# Designing a nanobody against a COQ10 START domain protein

The target is the coenzyme Q-binding protein COQ10 START domain-containing protein from Saccharomycetales.

Target sequence: MLKSAGRPRALHLSGLLRQSEQSYTLTKKFNHPQYLMYQLISQVDKYHEFIPYCTESFVRARDDHGQPLVAGLRVGFQQFDEEFTCDLQCKQPELIVARSITHSLFKFLETRWTVHTLDDEHCKAVLNLRYEFKNELYNQLSSFFATKVANLMFRSFEKRAFEVAQGKLSDN

Starting nanobody, numbered sequentially rather than by an antibody scheme: QVQLQESGGGLVQAGGSLRLSCVASGRLSSDFVMVWFRQAPGKERKFVAAIQDGDIDYAESVKGRFTISRDNAKNTVHLQMNSLKPEDTAVYYCHSFNLMLGRHYWGKGTQVTVSS

This is the structural model for those sequences.
Amino acid sequence: MLKSAGRPRALHLSGLLRQSEQSYTLTKKFNHPQYLMYQLISQVDKYHEFIPYCTESFVRARDDHGQPLVAGLRVGFQQFDEEFTCDLQCKQPELIVARSITHSLFKFLETRWTVHTLDDEHCKAVLNLRYEFKNELYNQLSSFFATKVANLMFRSFEKRAFEVAQGKLSDN
Amino acid sequence: QVQLQESGGGLVQAGGSLRLSCVASGRLSSDFVMVWFRQAPGKERKFVAAIQDGDIDYAESVKGRFTISRDNAKNTVHLQMNSLKPEDTAVYYCHSFNLMLGRHYWGKGTQVTVSS
């Protein structure tokens, strides 16, 4: 799997080692400062307000600086209802790493957000997705899924950032 | 609670065409990916084509010969297979998947046999 958004897999001549792990890096420039985008990405307990299919979201543990350590989402659509839990490592204002503790589809799933200041009103967010599906069939589609997930997240955070900047959002 | 049912398989000579259909019995949002997989005798199941909200991907072995399309109003996905080759012989499975919801559904498959 050699996609433009991610790093090429190792081109070892030994060729004996196979990795089913998928890794993709996607980047978005936001017209908002680093601190705002970090805040929106790290506030997992607010995700139910703007992330599609997210019906509940919560933080179960925080570190001494108030950053989330354990968080979860409940996703639902019509008759579907499932809860996902993640461990987080946050370094305000630039790094949010989430590792899924529970998910029926993955052997593991890790998201790594790095937020870089460009200037006082702009930042660049880098999303690295690392995962392996339990079902090898889905690993044949992984670049397709990574792009769709990343774009969904980018659009959701961009829309949320705009609403917060306009001062119309009541949850502040 | 969603059931997928494939149709349109059969026997065809090399160079011929077939059109597969997959009908979902329950409502699927446009965010569900609709996928065709195939499994040749004695082989692992392999990706053929996927569609989600207008975005399409194909396995390299079928690019230019197969076309996937989706009719959301009818909950139906089609796979138009042209210029069929004996190596396309397989059971073709319809699959539906939503990554955010962690939901997936499989059809029972339809046999496609391409004779020389």

All structures and binding outcomes here are computer predictions, not measurements.

## 1. S29Y

S29Y leaves predicted binding unchanged. In the binder's CDR1 loop, serine hydrogen-bonds to target Y53 and rests against F77. Tyrosine keeps F77 but bonds to target Q78 instead, apparently an even trade. The starting design remains the reference, on which each mutant is built until one improves on it.

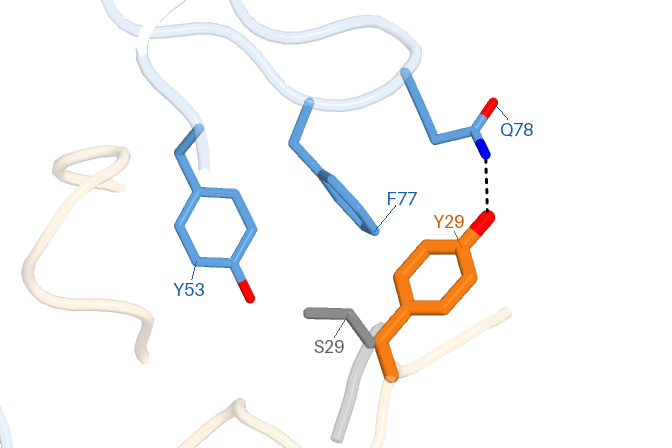
S29Y beside target Y53, F77 and Q78, with the old side chain gray, the new one orange and the target's residues blue. These views use one predicted model apiece and draw its polar contacts as dashes; the discussion ignores those that don't recur across predictions.

## 2. F97Y/Y105F

F97Y/Y105F is predicted to impair binding and is dropped. In CDR3, residue 97 gains a hydroxyl and trades target F145 for L141 while keeping Y138. Residue 105 loses its hydroxyl and its contact with target F80. Either lost aromatic contact could explain the decline.

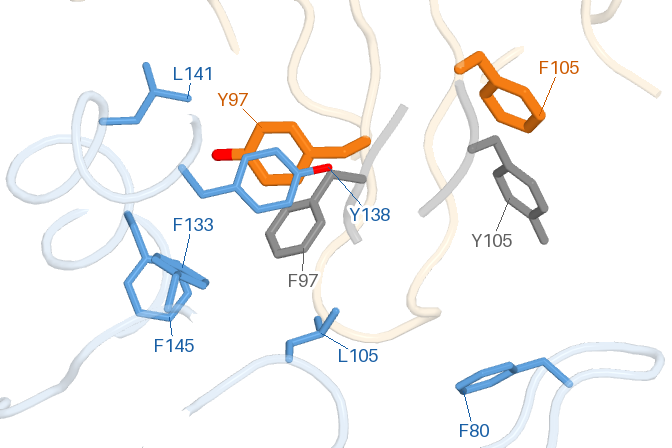
F97Y/Y105F among target residues including F80, Y138, L141 and F145.

## 3. R103V

With R103V, predicted binding is improved, and this mutant becomes the reference. Both side chains at this CDR3 position lie against target F80, and binder V33 even loses target F145, so the contacts alone do not explain the gain. A small nonpolar group may suit the F80 ring better than a long, charged one.

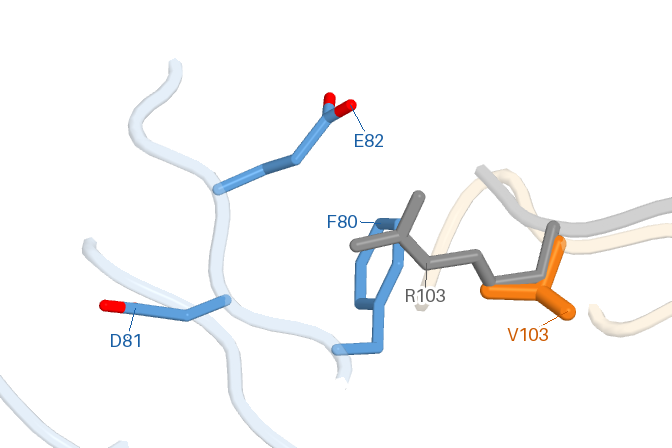
R103V next to target F80, D81 and E82.

## 4. F32M/D53Y/M100Y/L101Y

F32M/D53Y/M100Y/L101Y reduces predicted binding, so the reference stands. Binder positions 32 and 53 have little contact before or after. The CDR3 tyrosines keep their predecessors' partners, with Y100 adding a hydrogen bond to the backbone of target K148 and Y101 reaching target V75. Binder L99, however, loses target F133. The larger rings may disturb the loop's fit, though no single mutation can be blamed.

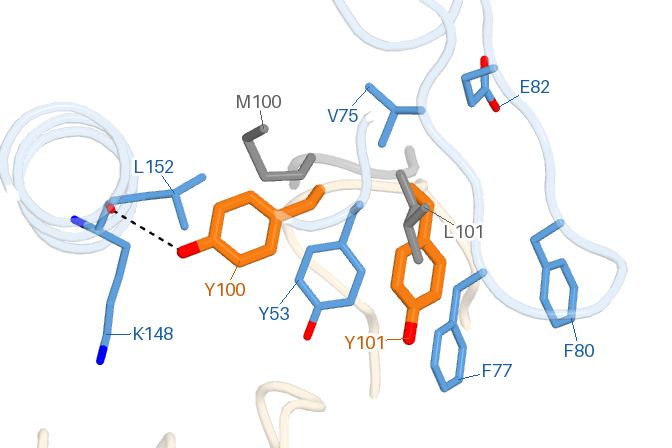
M100Y and L101Y with target residues including Y53, V75, K148 and L152.

## 5. R27P/D57T/N98Q/V103T

Predicted binding is greatly reduced by R27P/D57T/N98Q/V103T, and none of it is kept. Binder positions 27 and 98 are marginal to the interface, and T57 still meets target F144. The more polar T103 lets go of target F80, while binder D31 loses its hydrogen bond to target Y53. These losses may outweigh new hydrogen bonds to target Q140 and K148.

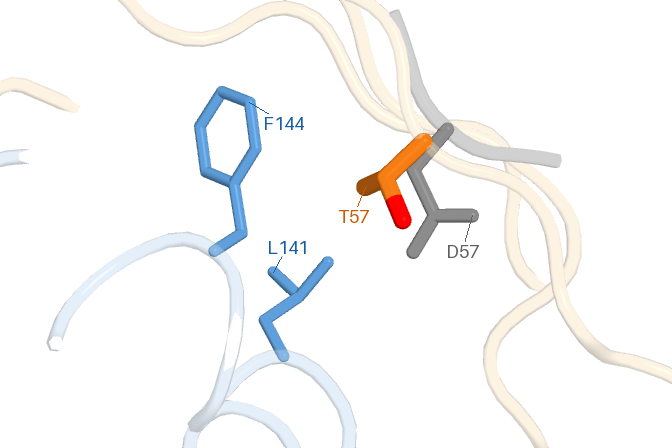
D57T beside target L141 and F144.

## 6. M100E

M100E is predicted to impair binding severely and is discarded. Methionine in CDR3 nestles against target Y53 and L152. The mutant cannot be placed reliably on the target, so its contacts are unknown. A likely cause is the cost of stripping water from a charged glutamate to set it against these largely nonpolar side chains.

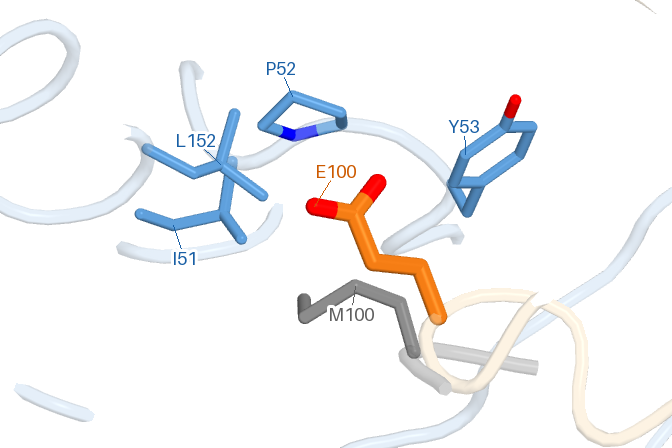
M100E laid onto the reference pose, near target I51, P52, Y53 and L152.

## 7. S30D/L101V

S30D/L101V makes no appreciable difference to predicted binding, and the reference stays. Binder residue 30 has no stable partner in either form. Valine at 101 keeps target Y53, F77 and F80 and swaps G76 for V75, suggesting that a smaller hydrophobic side chain is enough here.

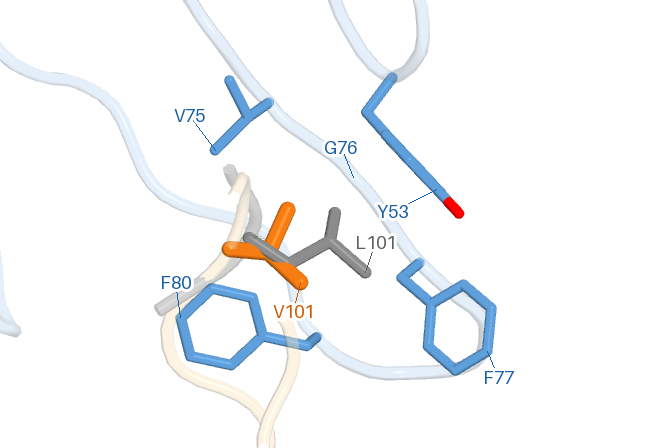
L101V against target Y53, V75, G76, F77 and F80.

## 8. I56T/F97V/L99I/L101K

For I56T/F97V/L99I/L101K, predicted binding falls sharply, and the mutant is set aside. Binder residue 56 stays peripheral, but CDR3 loses much of its packing. V97 gives up target F145, and I99 keeps F145 and gains L105 while losing F106, F133 and V149. K101 holds none of leucine's contacts, and binder V103 leaves target F80. Lysine's charge plausibly fits poorly on this aromatic patch, although its effect is not isolated.

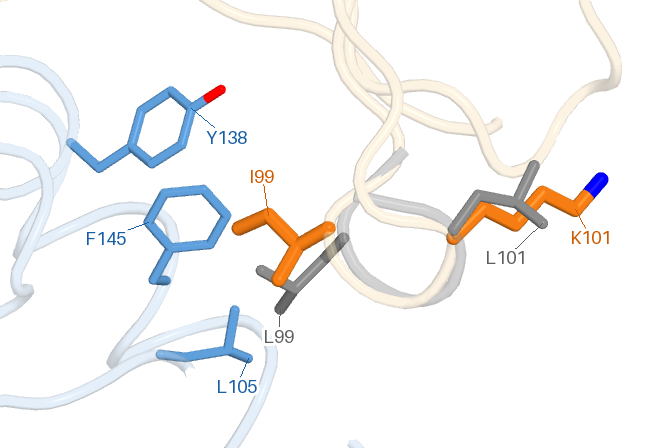
L99I and L101K with target L105, Y138 and F145, the old binder laid onto the new pose.

## 9. I51M/H95F/L101S/G102K

I51M/H95F/L101S/G102K strongly reduces predicted binding and is not carried forward. The nanobody shifts on the target, with its residue 51 still only grazing target F144. Phenylalanine at 95 cannot make histidine's hydrogen bond to target Y138, and the small, polar S101 gives up leucine's packing. Binder K102 gains target F80 and a salt bridge to E82, which apparently cannot make up for the losses.

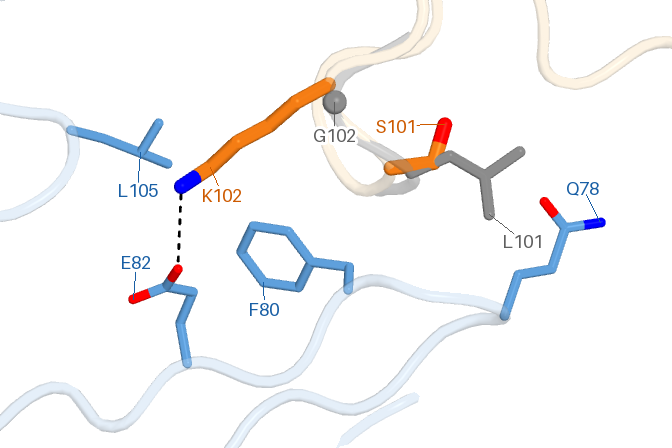
L101S and G102K near target Q78, F80, E82 and L105, the old binder laid onto the new pose.

## 10. S29N/I56V

Predicted binding is unchanged with S29N/I56V, so neither mutation is adopted. Asparagine preserves serine's hydrogen bond to target Y53 and adds contact with F77. In CDR2, residue 56 only brushes target F144 either way. Both changes are conservative and seem to be tolerated.

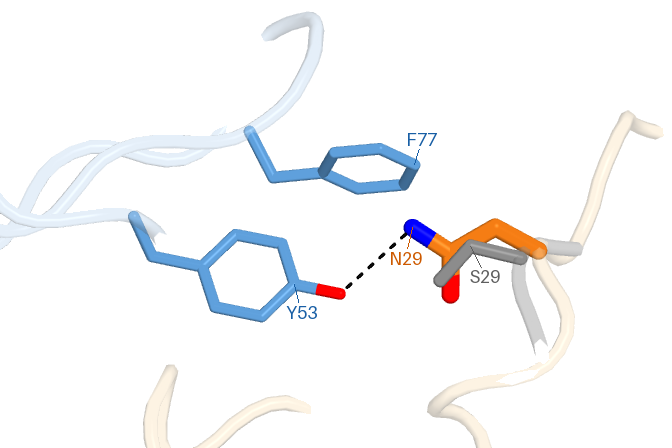
S29N beside target Y53 and F77.

## 11. Q52Y/D57N/F97P/L99V

Q52Y/D57N/F97P/L99V brings a large drop in predicted binding and is rejected. In the reference, binder Q52 and D57 lie against target F144, while F97 and L99 together cover target F106, F133, Y138, F145 and V149. The mutant has no dependable bound structure. Proline may distort CDR3, and smaller side chains may leave that surface unfilled, but this is conjecture.

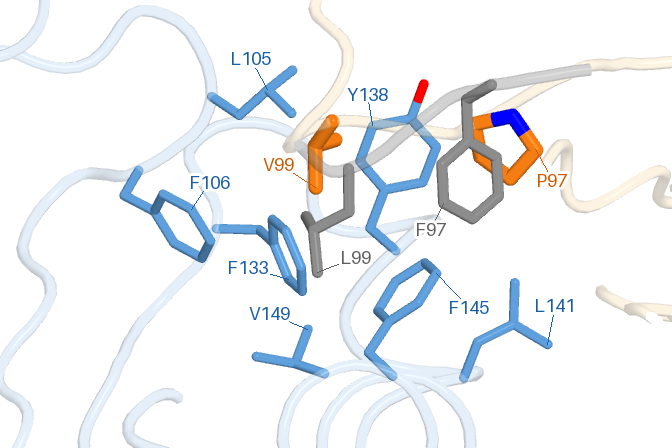
F97P and L99V laid onto the reference pose, with target residues including F106, F133, Y138 and F145.

## 12. F97V/L99F

F97V/L99F greatly improves predicted binding and becomes the reference. The pair effectively moves an aromatic ring two places along CDR3. V97 keeps only target Y138, while F99 gives up target F106 and V149 to sit among L105, F133, Y138, L141 and F145. Elsewhere, binder D31 takes over from D55 as the salt-bridge partner of target K148.

F97V also appeared in mutant 8, so it does not guarantee a gain. Valine may make room for the new ring in this hydrophobic cluster, but neither mutation is tested alone.

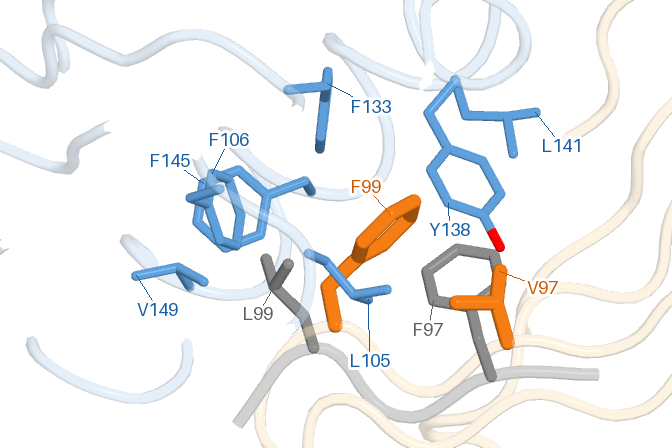
F97V/L99F amid target residues including L105, F133, Y138, L141 and F145.

## 13. S29F/D55E

With S29F/D55E, predicted binding stays about level, and the reference is retained. Binder S29 now scarcely reaches target Y53, whereas phenylalanine lies against F77 and Q78. E55 meets target F144 as aspartate did, and binder M100 loses target L152. Once more, added contact at position 29 brings no evident benefit.

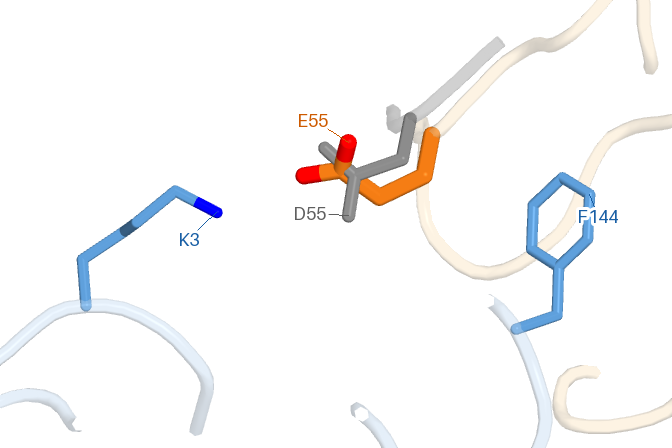
D55E with target K3 and F144.

## 14. H95N/L101T

H95N/L101T is predicted to impair binding and goes no further. Binder N95 retains both the hydrogen bond and the packing with target Y138, and T101 keeps target Y53 and F77 while exchanging G76 for V75. The contacts offer no clear explanation. Threonine's hydroxyl may be unwelcome on a nonpolar patch, or asparagine may cover Y138 less well than histidine's ring.

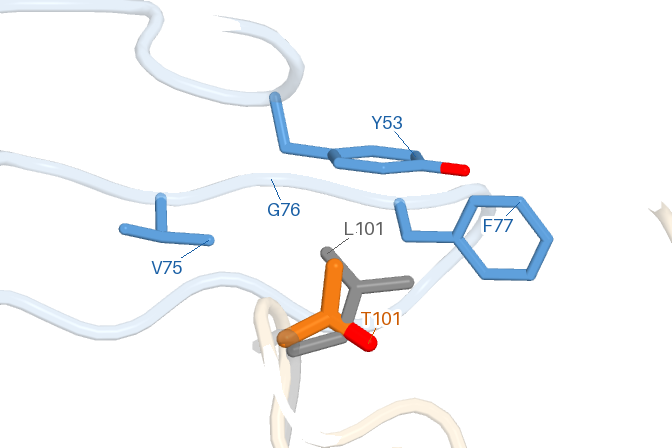
L101T against target Y53, V75, G76 and F77.

## 15. V33F/V35M/V97F/M100W

V33F/V35M/V97F/M100W leaves predicted binding much reduced, and the reference holds. All four binder side chains grow. M35 stays on target L141, F33 adds target F145 and K148, F97 adds target L105 and F145, and W100 trades target V149 for I51 and M153. Yet binder F99 loses target L105, and binder D31 loses its salt bridge. Crowding is a plausible reading, and would fit the idea that F99 needs a small neighbor at 97.

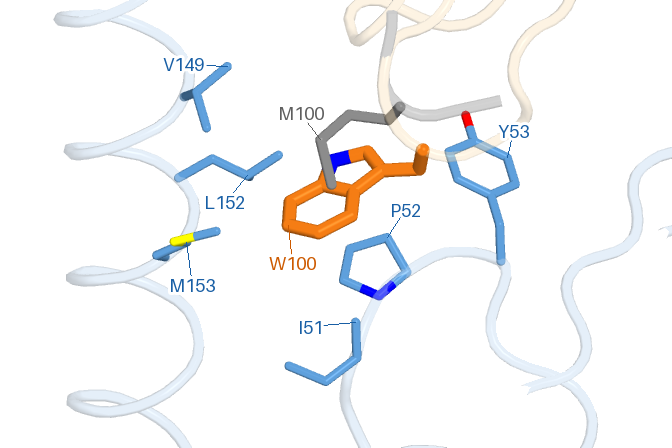
M100W among target residues including I51, Y53, L152 and M153.

## 16. D31W/Q52Y/I56P/D57G

Predicted binding is reduced for D31W/Q52Y/I56P/D57G, which is dropped. Tryptophan at 31 touches target Y53 and L152 but forfeits aspartate's hydrogen bond to Y53 and salt bridge to K148. In CDR2, Y52 adds target K148 and P56 stays peripheral, while G57 and the unmutated D55 lose their packing against target F144. The lost polar bonds or an altered CDR2 backbone could be responsible.

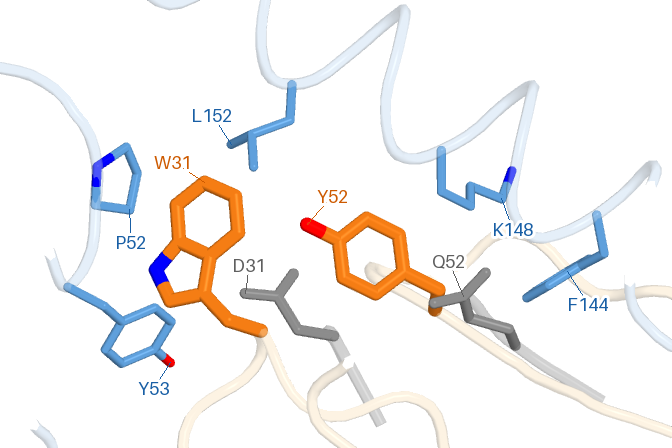
D31W and Q52Y with target residues including Y53, F144, K148 and L152.

## 17. R27T/D55E/L101V/H104S

R27T/D55E/L101V/H104S is predicted to improve binding and becomes the reference. Binder residue 27 has no lasting contact before or after, S104 remains at the fringe, and E55 eases away from target F144. V101 keeps target Y53 and F77 but loses G76, and binder F32 now settles against F77.

These small shifts do not readily explain the gain. D55E and L101V each appeared in a neutral mutant, which hints at R27T, H104S or the combination without settling it.

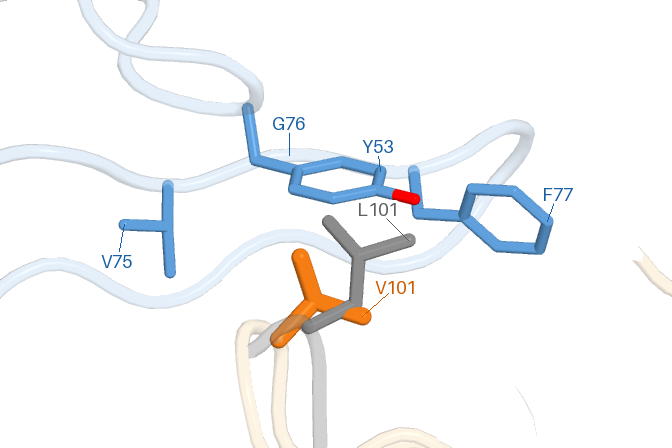
L101V beside target Y53, V75, G76 and F77.

## What this target wants from a binder

The best design is mutant 17, which carries R27T/D55E/F97V/L99F/L101V/R103V/H104S relative to the start. Its predicted binding is greatly improved over the starting nanobody's, and its interface is modelled with confidence.

Final sequence: QVQLQESGGGLVQAGGSLRLSCVASGTLSSDFVMVWFRQAPGKERKFVAAIQDGEIDYAESVKGRFTISRDNAKNTVHLQMNSLKPEDTAVYYCHSVNFMVGVSYWGKGTQVTVSS

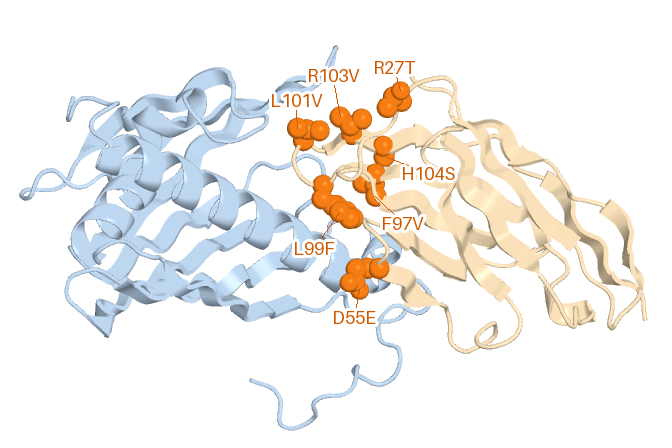
The final complex, with the target pale blue, the binder pale orange and side chains that differ from the start as orange spheres.

The predictions favor a hydrophobic CDR3 with carefully placed bulk. Phenylalanine at 99, paired with valine at 97, fills the cluster of target L105, F133, Y138, L141 and F145. Methionine at 100 suits target Y53 and L152, leucine or valine at 101 suits Y53 and F77, and valine at 103 suits F80. Binder V33, V35, F37, F47 and W106 extend the nonpolar surface along the target helix bearing L137, L141 and F144, though the last three binder positions are never varied.

Around that core, the favored designs keep polar partners: binder H95 bonding to target Y138, and an acidic D31 engaging target Y53 and K148. Binder position 29 accepts varied side chains without evident gain.

The predictions argue against glutamate at 100 and, less directly because the mutations came in groups, against polar or charged residues at 101 and 103, proline at 97, and enlarging several packed side chains at once. They favor matching the shape and polarity of this surface over simply adding contacts.